The target is the ribonuclease P protein component from Sedimentisphaera.

Target sequence: MDRAFFRNKHRIADNQRFREIIRNGRRECTSLVNVYAAPNGLEHSRLGVSVGKRFGKAFKRNRLKRLARESFRLNQNKLLVPCDVIILFSRRLSSPKADVMKIKQYQIGRCIEKAFDEFNTEFSRGK

Starting minibinder: NNSSDVPKGTFEEMVNIAEEGVDIYEESGELKDFFEYIASKLTSKSDLEFAYILLKREGEEPELYRTVYLMIQ

Structure prediction before any mutation:
């Protein structure tokens, strides 16, 4: 059921795993997000999101988190192997000129798709 | 808001501390302010190592993550 999508099953809850992904995972820099990933050996992908204070007040940060979570939910099946995925936002979105409230879901989705294409090339090669 | 999808007090807190340190440095221009903030928040070597790795892979200014590296020593 979609209501359970972000329970422990779809979240990276282990600090050591999160650190391993940041340390050793593939990183794809896109226009809006920087995405880290590593294969997880599970039947589904998992997500971690973080948005720091540089991106504004809580309501702006919460909107960015929602955009990232929805983009992951809608695109996770495009990963050919299940991955643990971490999404951080590009620093340029912390600029006063960036209008975080006008960012649309599909814009984040395109960035995620590009990152996932690169991960698929990297993680699917050894077949 | 009880639908927390990212564990608080864990990696999100670590990322927030690292990014706040960068913001302090960007605002003051003083590396000393970055150092003092990070030292007040991150006391274990494993937390400092994570901050170093994160700052480096995110492409932050070398003096920032080099400072964190020296704090690990």
């Amino acid at each position: 059921m979609d209501r359970a999508f972000f329970r422990n099953k779809h979240r990276i809850a282990d600090n050591q795993r999160f650190r391993e992904i940041i340390r050793n995972g593939r990183r794809e820099c896109t226009s809006l997000v920087n995405v880290y990933a590593a294969p997880n050996g599970l039947e589904h992908s998992r997500l971690g999101v973080s948005v720091g204070k540089r991106f504004g007040k809580a309501f702006k940060r919460n909107r960015l988190k929602r955009l990232a979570r929805e983009s992951f939910r809608l695109n996770q099946n495009k990963l050919l192997v299940p991955c643990d995925v971490i999404i951080l936002f590009s620093r340029r979105l912390s600029s006063p000129k960036a209008d975080v409230m006008k960012i649309k879901q599909y814009q984040i989705g395109r960035c995620i798709e590009k990152a996932f294409d690169e991960f698929n090339t990297e993680f699917s090669r050894g077949k | 808001n009880n639908s927390s999808d990212v564990p608080k007090g864990t990696f999100e807190e670590m990322v927030n501390i690292a990014e706040e340190g960068v913001d302090i440095y960007e605002e003051s221009g003083e590396l000393k302010d970055f150092f003092e903030y990070i030292a007040s928040k991150l006391t274990s070597k494993s937390d400092l190592e994570f901050a170093y790795i994160l700052l480096k892979r995110e492409g932050e200014e070398p003096e920032l993550y080099r400072t964190v590296y020296l704090m690990i020593q």

All structures and effects described here come from computer predictions, and none has been measured.

## Variant 1

Q: Binder D5, in a loop, has no steady target contact, and V22, in helix 1, only grazes target R54. Can I order D5W+V22W without worrying about losing binding?

A: No, binding is predicted to drop. The variant has no reliable placement on the target, so there are no contacts to explain the loss. The starting sequence remains the working design.

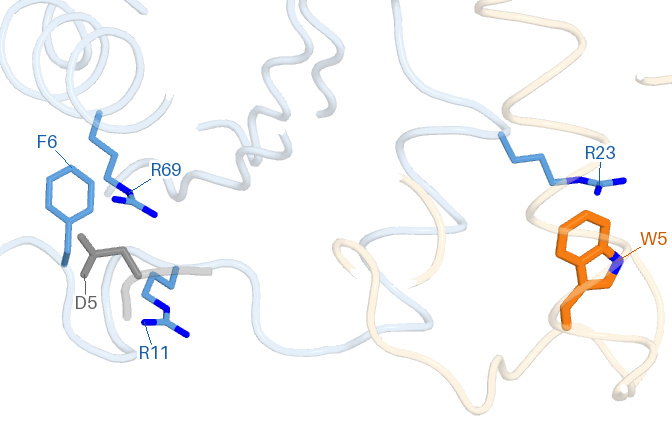
D5W near target F6, R11, R23 and R69, with the old side chain gray, the new one orange and target residues blue. Only one of the repeated predictions is pictured each time, with dashes for its possible hydrogen bonds; a bond that most other predictions lack is treated as absent in the text.

## Variant 2

Q: Binder V6 is another loop residue without a steady partner. Would V6I+V22T bind more weakly than the working design, or more strongly?

A: More weakly, by prediction. Both mutations roughly preserve size, yet the binding mode again becomes uncertain, and neither can be singled out.

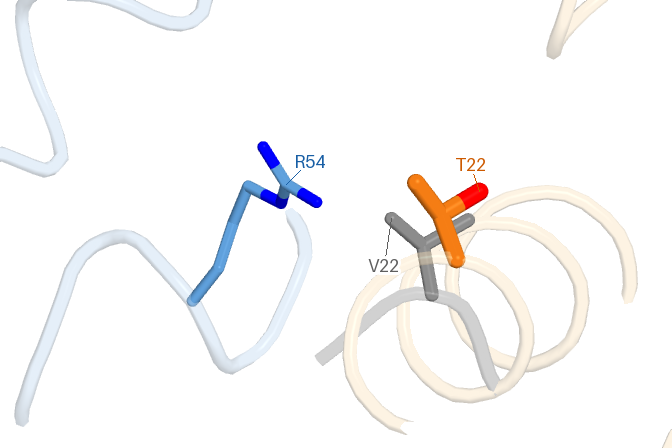
V22T beside target R54.

## Variant 3

Q: Binder E19, in helix 1, lightly brushes target G52, R54 and F55. Is E19Q likely to harm binding?

A: No, it is predicted to help greatly. Q19 rests against target R54 and hydrogen-bonds to it through its own backbone, although binder R57 loses a bond to the target R23 backbone. A neutral amide may settle here more easily than a carboxylate. E19Q joins the working design.

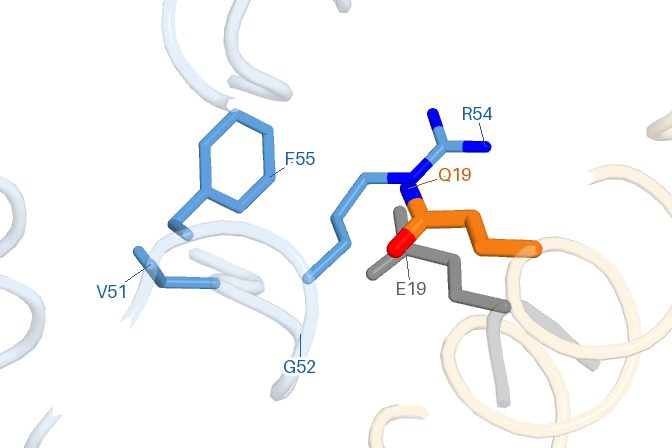
E19Q with target V51, G52, R54 and F55.

## Variant 4

Q: In helix 1, binder F11 nestles against target F18, I22, S50 and I86 while its backbone bonds to N15. Binder E20 skims target K53. Would you expect F11N+E20Y to loosen the binder's hold?

A: Yes, the modelled hold loosens sharply. N11 hydrogen-bonds to target N15 and R19 and still touches F18, but leaves I22, S50 and I86. Y20 finds no steady partner. Uncovering a largely hydrophobic patch is a plausible cost, though E20Y may contribute.

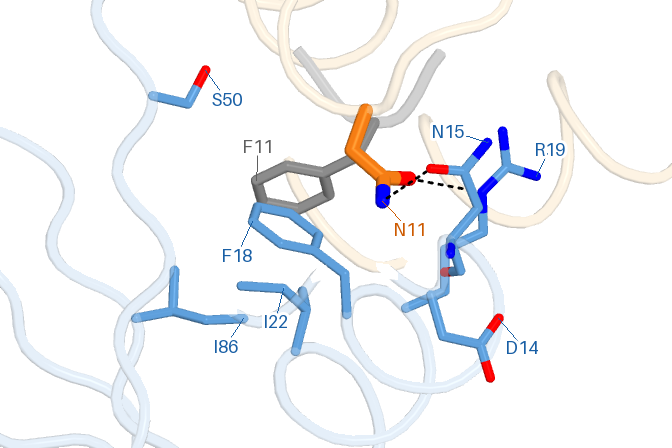
F11N among target N15, F18, R19, I22, S50 and I86.

## Variant 5

Q: Binder N16, in helix 1, lies against target G52 and K53 and hydrogen-bonds to the K53 backbone. Can I order N16D without risking binding?

A: No, predicted binding falls steeply. D16 bonds to the target backbone at K53 and R54 but no longer fits closely against K53. Elsewhere, binder E58 and E60 lose their salt bridges to target R27 and R91. The added charge may pull the wider interface out of alignment.

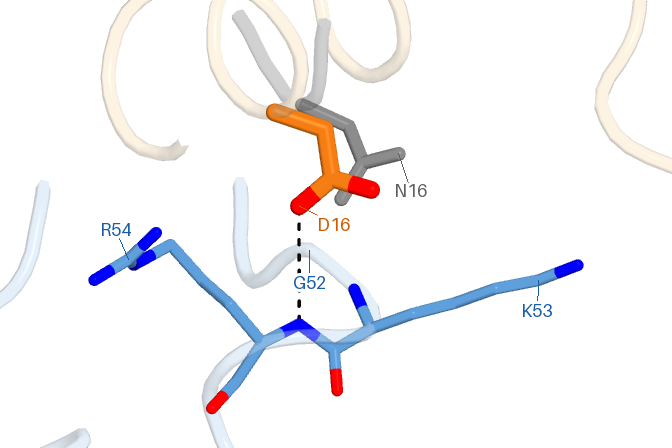
N16D beside target G52, K53 and R54.

## Variant 6

Q: Binder E12, in helix 1, touches target S50, and D47, in helix 3, forms a salt bridge with target R19. Would E12Y+D47E bind more weakly or more strongly?

A: More weakly, the prediction says. Y12 keeps the S50 contact, but E47 has no steady partner, and binder S46 loses its backbone bond to target R19. The longer acid may be badly placed for the salt bridge, although the two mutations are not separated.

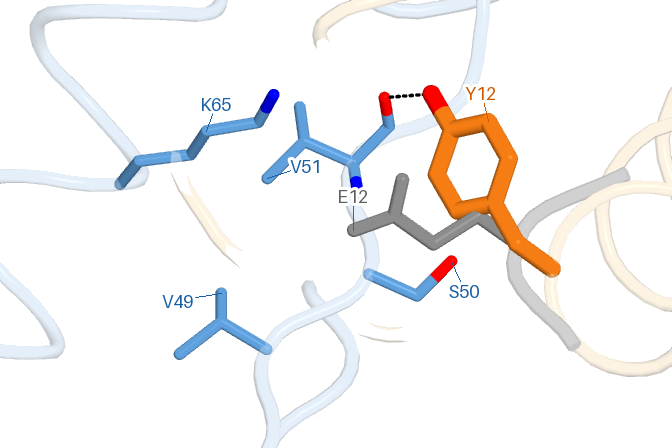
E12Y near target V49, S50, V51 and K65.

## Variant 7

Q: Binder N16 still lies along target G52 and K53, bonded to the K53 backbone. Is N16T likely to be harmful?

A: Yes, it is predicted to be very harmful. T16 makes only glancing contact with target S50 through K53, and the hydrogen bond disappears. With aspartate also faring badly, this position seems to need both the reach and the neutral amide of asparagine.

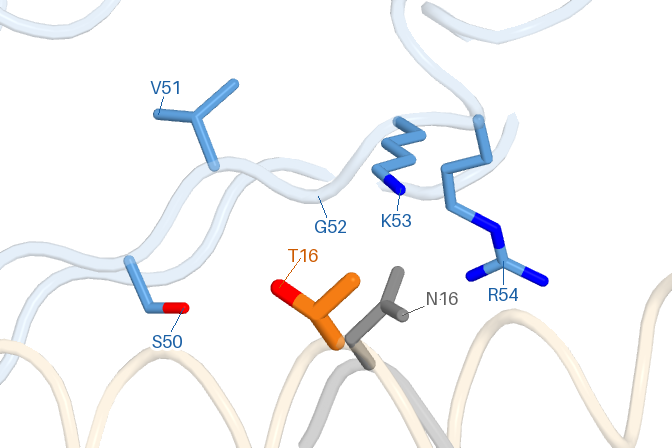
N16T alongside target S50 through R54.

## Variant 8

Q: Binder R57, in helix 3, hydrogen-bonds to the target backbone at I22 and G25, leans on Y36, and bonds to R27 through its own backbone. Would you expect R57Q to loosen the hold?

A: Yes, the computed hold is much looser. Q57 keeps the I22, R27 and Y36 contacts but loses G25, and binder L54 slips off target I22. Arginine's length and multiple donors probably suit the backbone carbonyls at the end of this target helix.

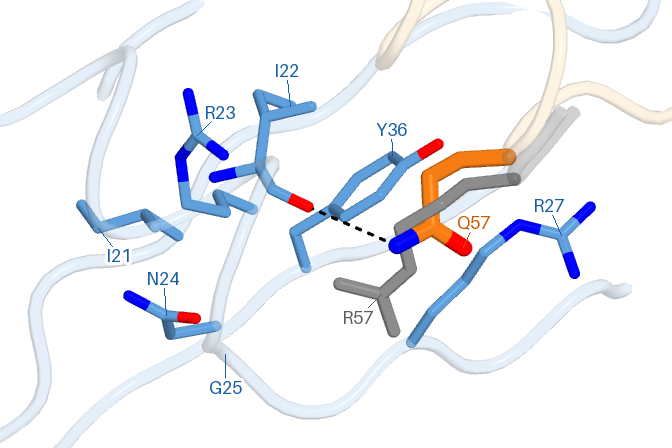
R57Q with target I22, R23, G25, R27 and Y36.

## Variant 9

Q: Binder V22 grazes target R54 and R91, and E26, also in helix 1, forms a salt bridge with R91. Can I order V22Y+E26W and count on keeping binding?

A: No, a large drop is predicted, with no trustworthy bound arrangement. Tryptophan cannot make the salt bridge, and two large rings may crowd the site, but these are guesses.

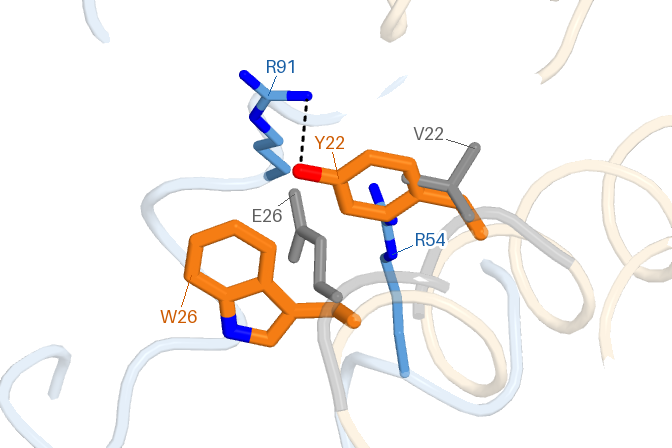
V22Y+E26W near target R54 and R91.

## Variant 10

Q: Binder L54, in helix 3, sits against target I22. Would L54Q bind more weakly or more strongly?

A: Far more weakly, by prediction, and where the binder sits becomes unclear. A polar amide is probably a poor neighbor for isoleucine, and it might also disturb the binder's own fold.

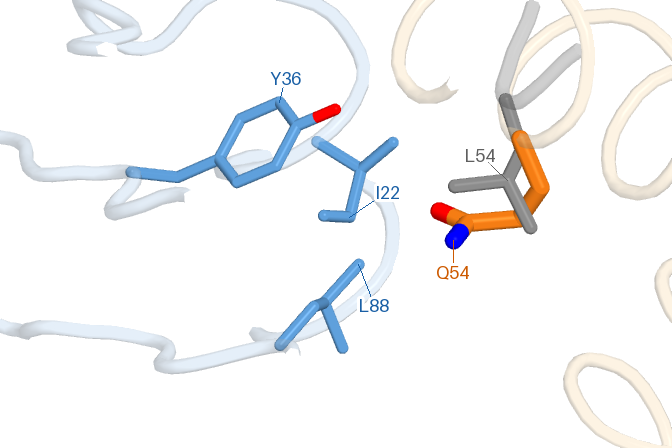
L54Q near target I22, Y36 and L88.

## Variant 11

Q: Binder E60, in a loop, forms a salt bridge with target R91. Is E60Y likely to harm binding?

A: Yes, it is predicted to be harmful. Y60 lies against target R91 and hydrogen-bonds to R54, and the binder shifts. Binder D5 now pairs with target R69 and binder V6 touches target G48 and V49, while binder E12 leaves target S50. The gains apparently fail to repay the lost charge pair and altered seating.

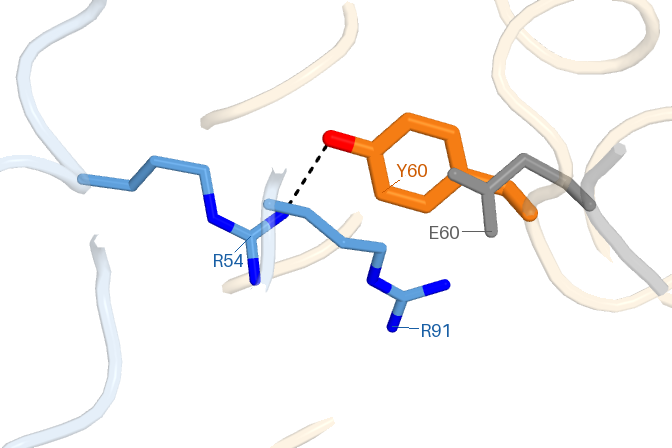
E60Y with target R54 and R91.

## Variant 12

Q: Binder K8 and G9, in the loop before helix 1, have no steady target contacts. Would you expect K8Q+G9H to loosen the hold?

A: No, the modelled hold tightens greatly. Q8 remains without a partner, but the H9 backbone hydrogen-bonds to target N15 and R19. Binder P7 now meets target R19, F11 reaches target L88, and R57 regains the target R23 backbone. Binder E12 and L54 lose their contacts with target S50 and I22.

Replacing glycine may steady the loop, and removing lysine may ease repulsion from this basic target, so the credit belongs to the pair. Both mutations join E19Q in the working design.

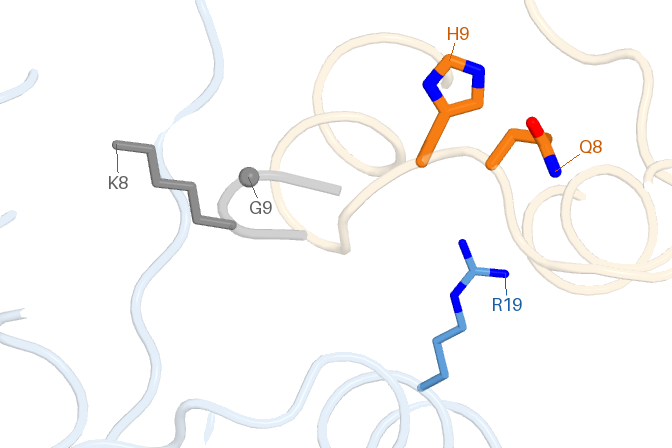
K8Q+G9H near target R19.

## Variant 13

Q: Binder H9 bonds through its backbone to target N15 and R19. Can I order H9D without worrying about losing binding?

A: No, binding is expected to fall sharply. D9 has no steady contact, binder P7 leaves target R19, and binder F11 leaves target L88. New contacts from binder T10, E12 and M14 evidently do not compensate. The side chain at position 9 seems to matter by shaping how the loop presents its backbone.

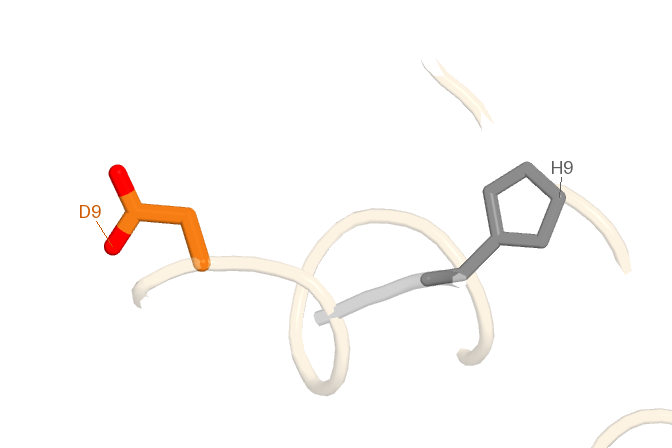
Close-up of H9D on the binder.

## Variant 14

Q: Binder F11 now touches target F18, I22, S50, I86 and L88, with its backbone bonded to N15. Would F11E bind more weakly or more strongly?

A: More weakly, according to the prediction. E11 keeps only F18, which binder V15 and F50 now also touch. This single mutation supports the idea that the patch prefers a large nonpolar side chain to a polar one.

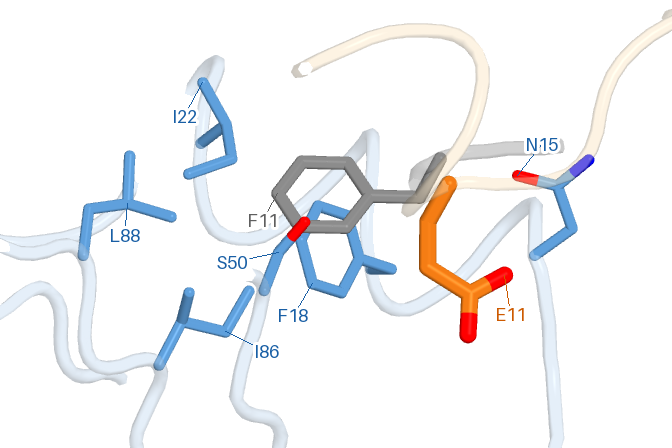
F11E among target N15, F18, I22, S50, I86 and L88.

## Variant 15

Q: Binder E58, in helix 3, forms a salt bridge with target R27, hydrogen-bonds to N34 and Y36, and rests on Y36. Binder E60 pairs with target R91. Is E58R+E60D likely to be harmful?

A: Yes, the predicted harm is large. D60 keeps its salt bridge, but R58 loses the glutamate's contacts and sits near the like charges of target R54 and R91. Binder Q19 also loses its bond to target R54, and binder R57 leaves target Y36. Charge reversal is the likelier cause, though it is not tested alone.

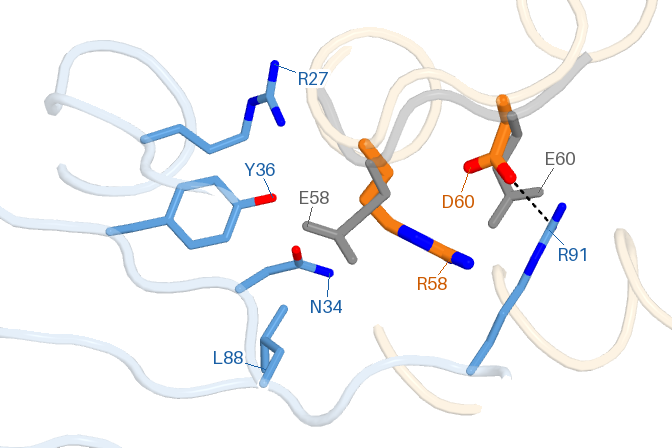
E58R+E60D with target R27, N34, Y36, L88 and R91.

## Variant 16

Q: Binder Q19 rests against target R54 and bonds to it through its backbone. Would you expect Q19E, which restores the original residue, to loosen the hold?

A: Yes, the predicted hold loosens. E19 keeps the same contacts, so they do not explain the loss. The result agrees with variant 3: even beside an arginine, this position prefers the amide to the acid.

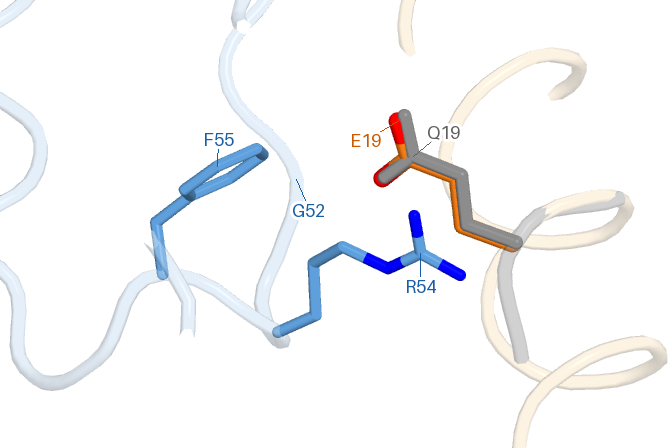
Q19E with target G52, R54 and F55.

## Variant 17

Q: Binder R57 now bonds to the target backbone at I22, R23 and G25, and also contacts R27 and Y36. Can I order R57T without risking binding?

A: No, predicted binding drops. T57 keeps the R27 and Y36 contacts and adds a hydrogen bond to Y36, but loses the bonds to the target backbone. Binder H9 also loses its bond to target N15. Like glutamine, threonine seems unable to match arginine's reach.

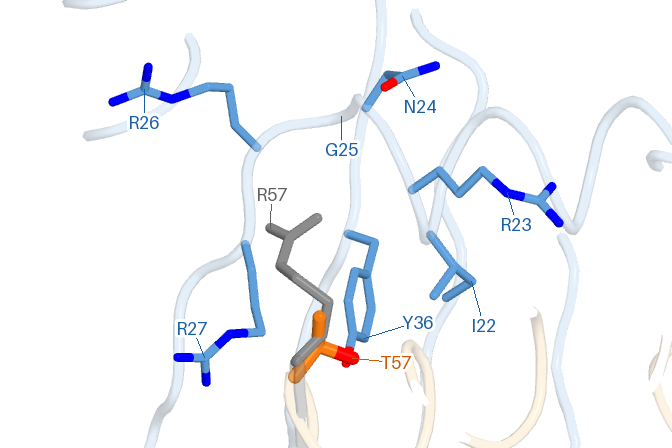
R57T beside target I22 through R27, and Y36.

## Variant 18

Q: Binder E58 still engages target R27, N34 and Y36. Would E58A bind more weakly or more strongly?

A: More weakly, by prediction. A58 only brushes target R27 and Y36, although binder L54 regains target I22. Alanine adds no repelling charge, so the loss suggests that the glutamate's salt bridge and hydrogen bonds are valuable in themselves.

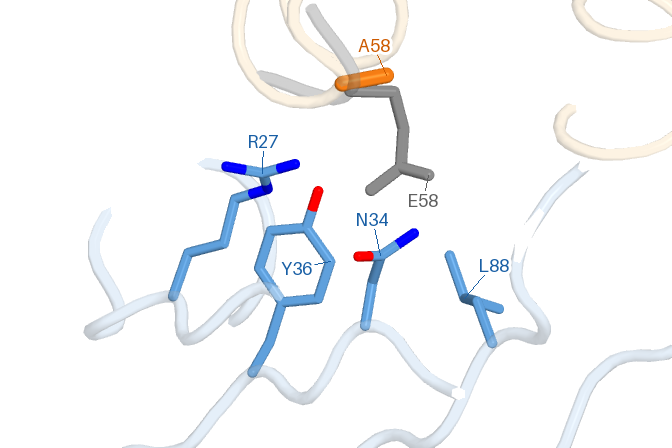
E58A with target R27, N34, Y36 and L88.

## What this target wants

The best design is variant 12, carrying K8Q+G9H+E19Q. It has a confidently modelled interface and is predicted to bind far better than the starting sequence.

Final sequence: NNSSDVPQHTFEEMVNIAQEGVDIYEESGELKDFFEYIASKLTSKSDLEFAYILLKREGEEPELYRTVYLMIQ

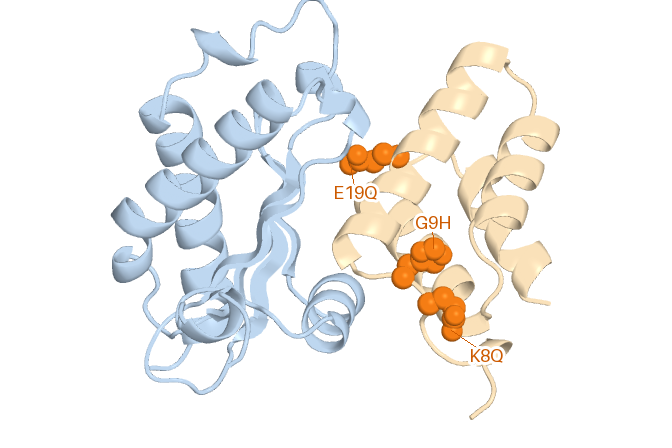
The final complex, with the target pale blue, the binder pale orange and the mutated side chains as orange spheres.

The predictions favor a large nonpolar side chain at binder position 11, covering target F18, I22, I86 and L88. Binder F50 and I53, never varied, add cover along target R19, I22 and R23. Leucine is favored over glutamine at binder position 54, although it has no steady target contact in the final model.

Among polar positions, the predictions favor asparagine at 16 against the target K53 backbone, glutamine at 19 against target R54, and arginine at 57 reaching the target backbone from I22 to G25. In the early loop they favor H9, alongside Q8, with the H9 backbone meeting target N15 and R19.

Acids are favored where they meet a specific arginine. The clearest cases are binder E58 with target R27 (plus N34 and Y36) and binder E60 with target R91. Binder D23, E26 and D47 pair with target R54, R91 and R19 respectively, but none is tested alone.

The target's positive charge does not make every acid useful: the predictions disfavor acids at binder positions 9, 11, 16 and 19. They also argue against shortening R57, stripping the negative charge from E58 or E60, and the paired aromatic mutations involving V22.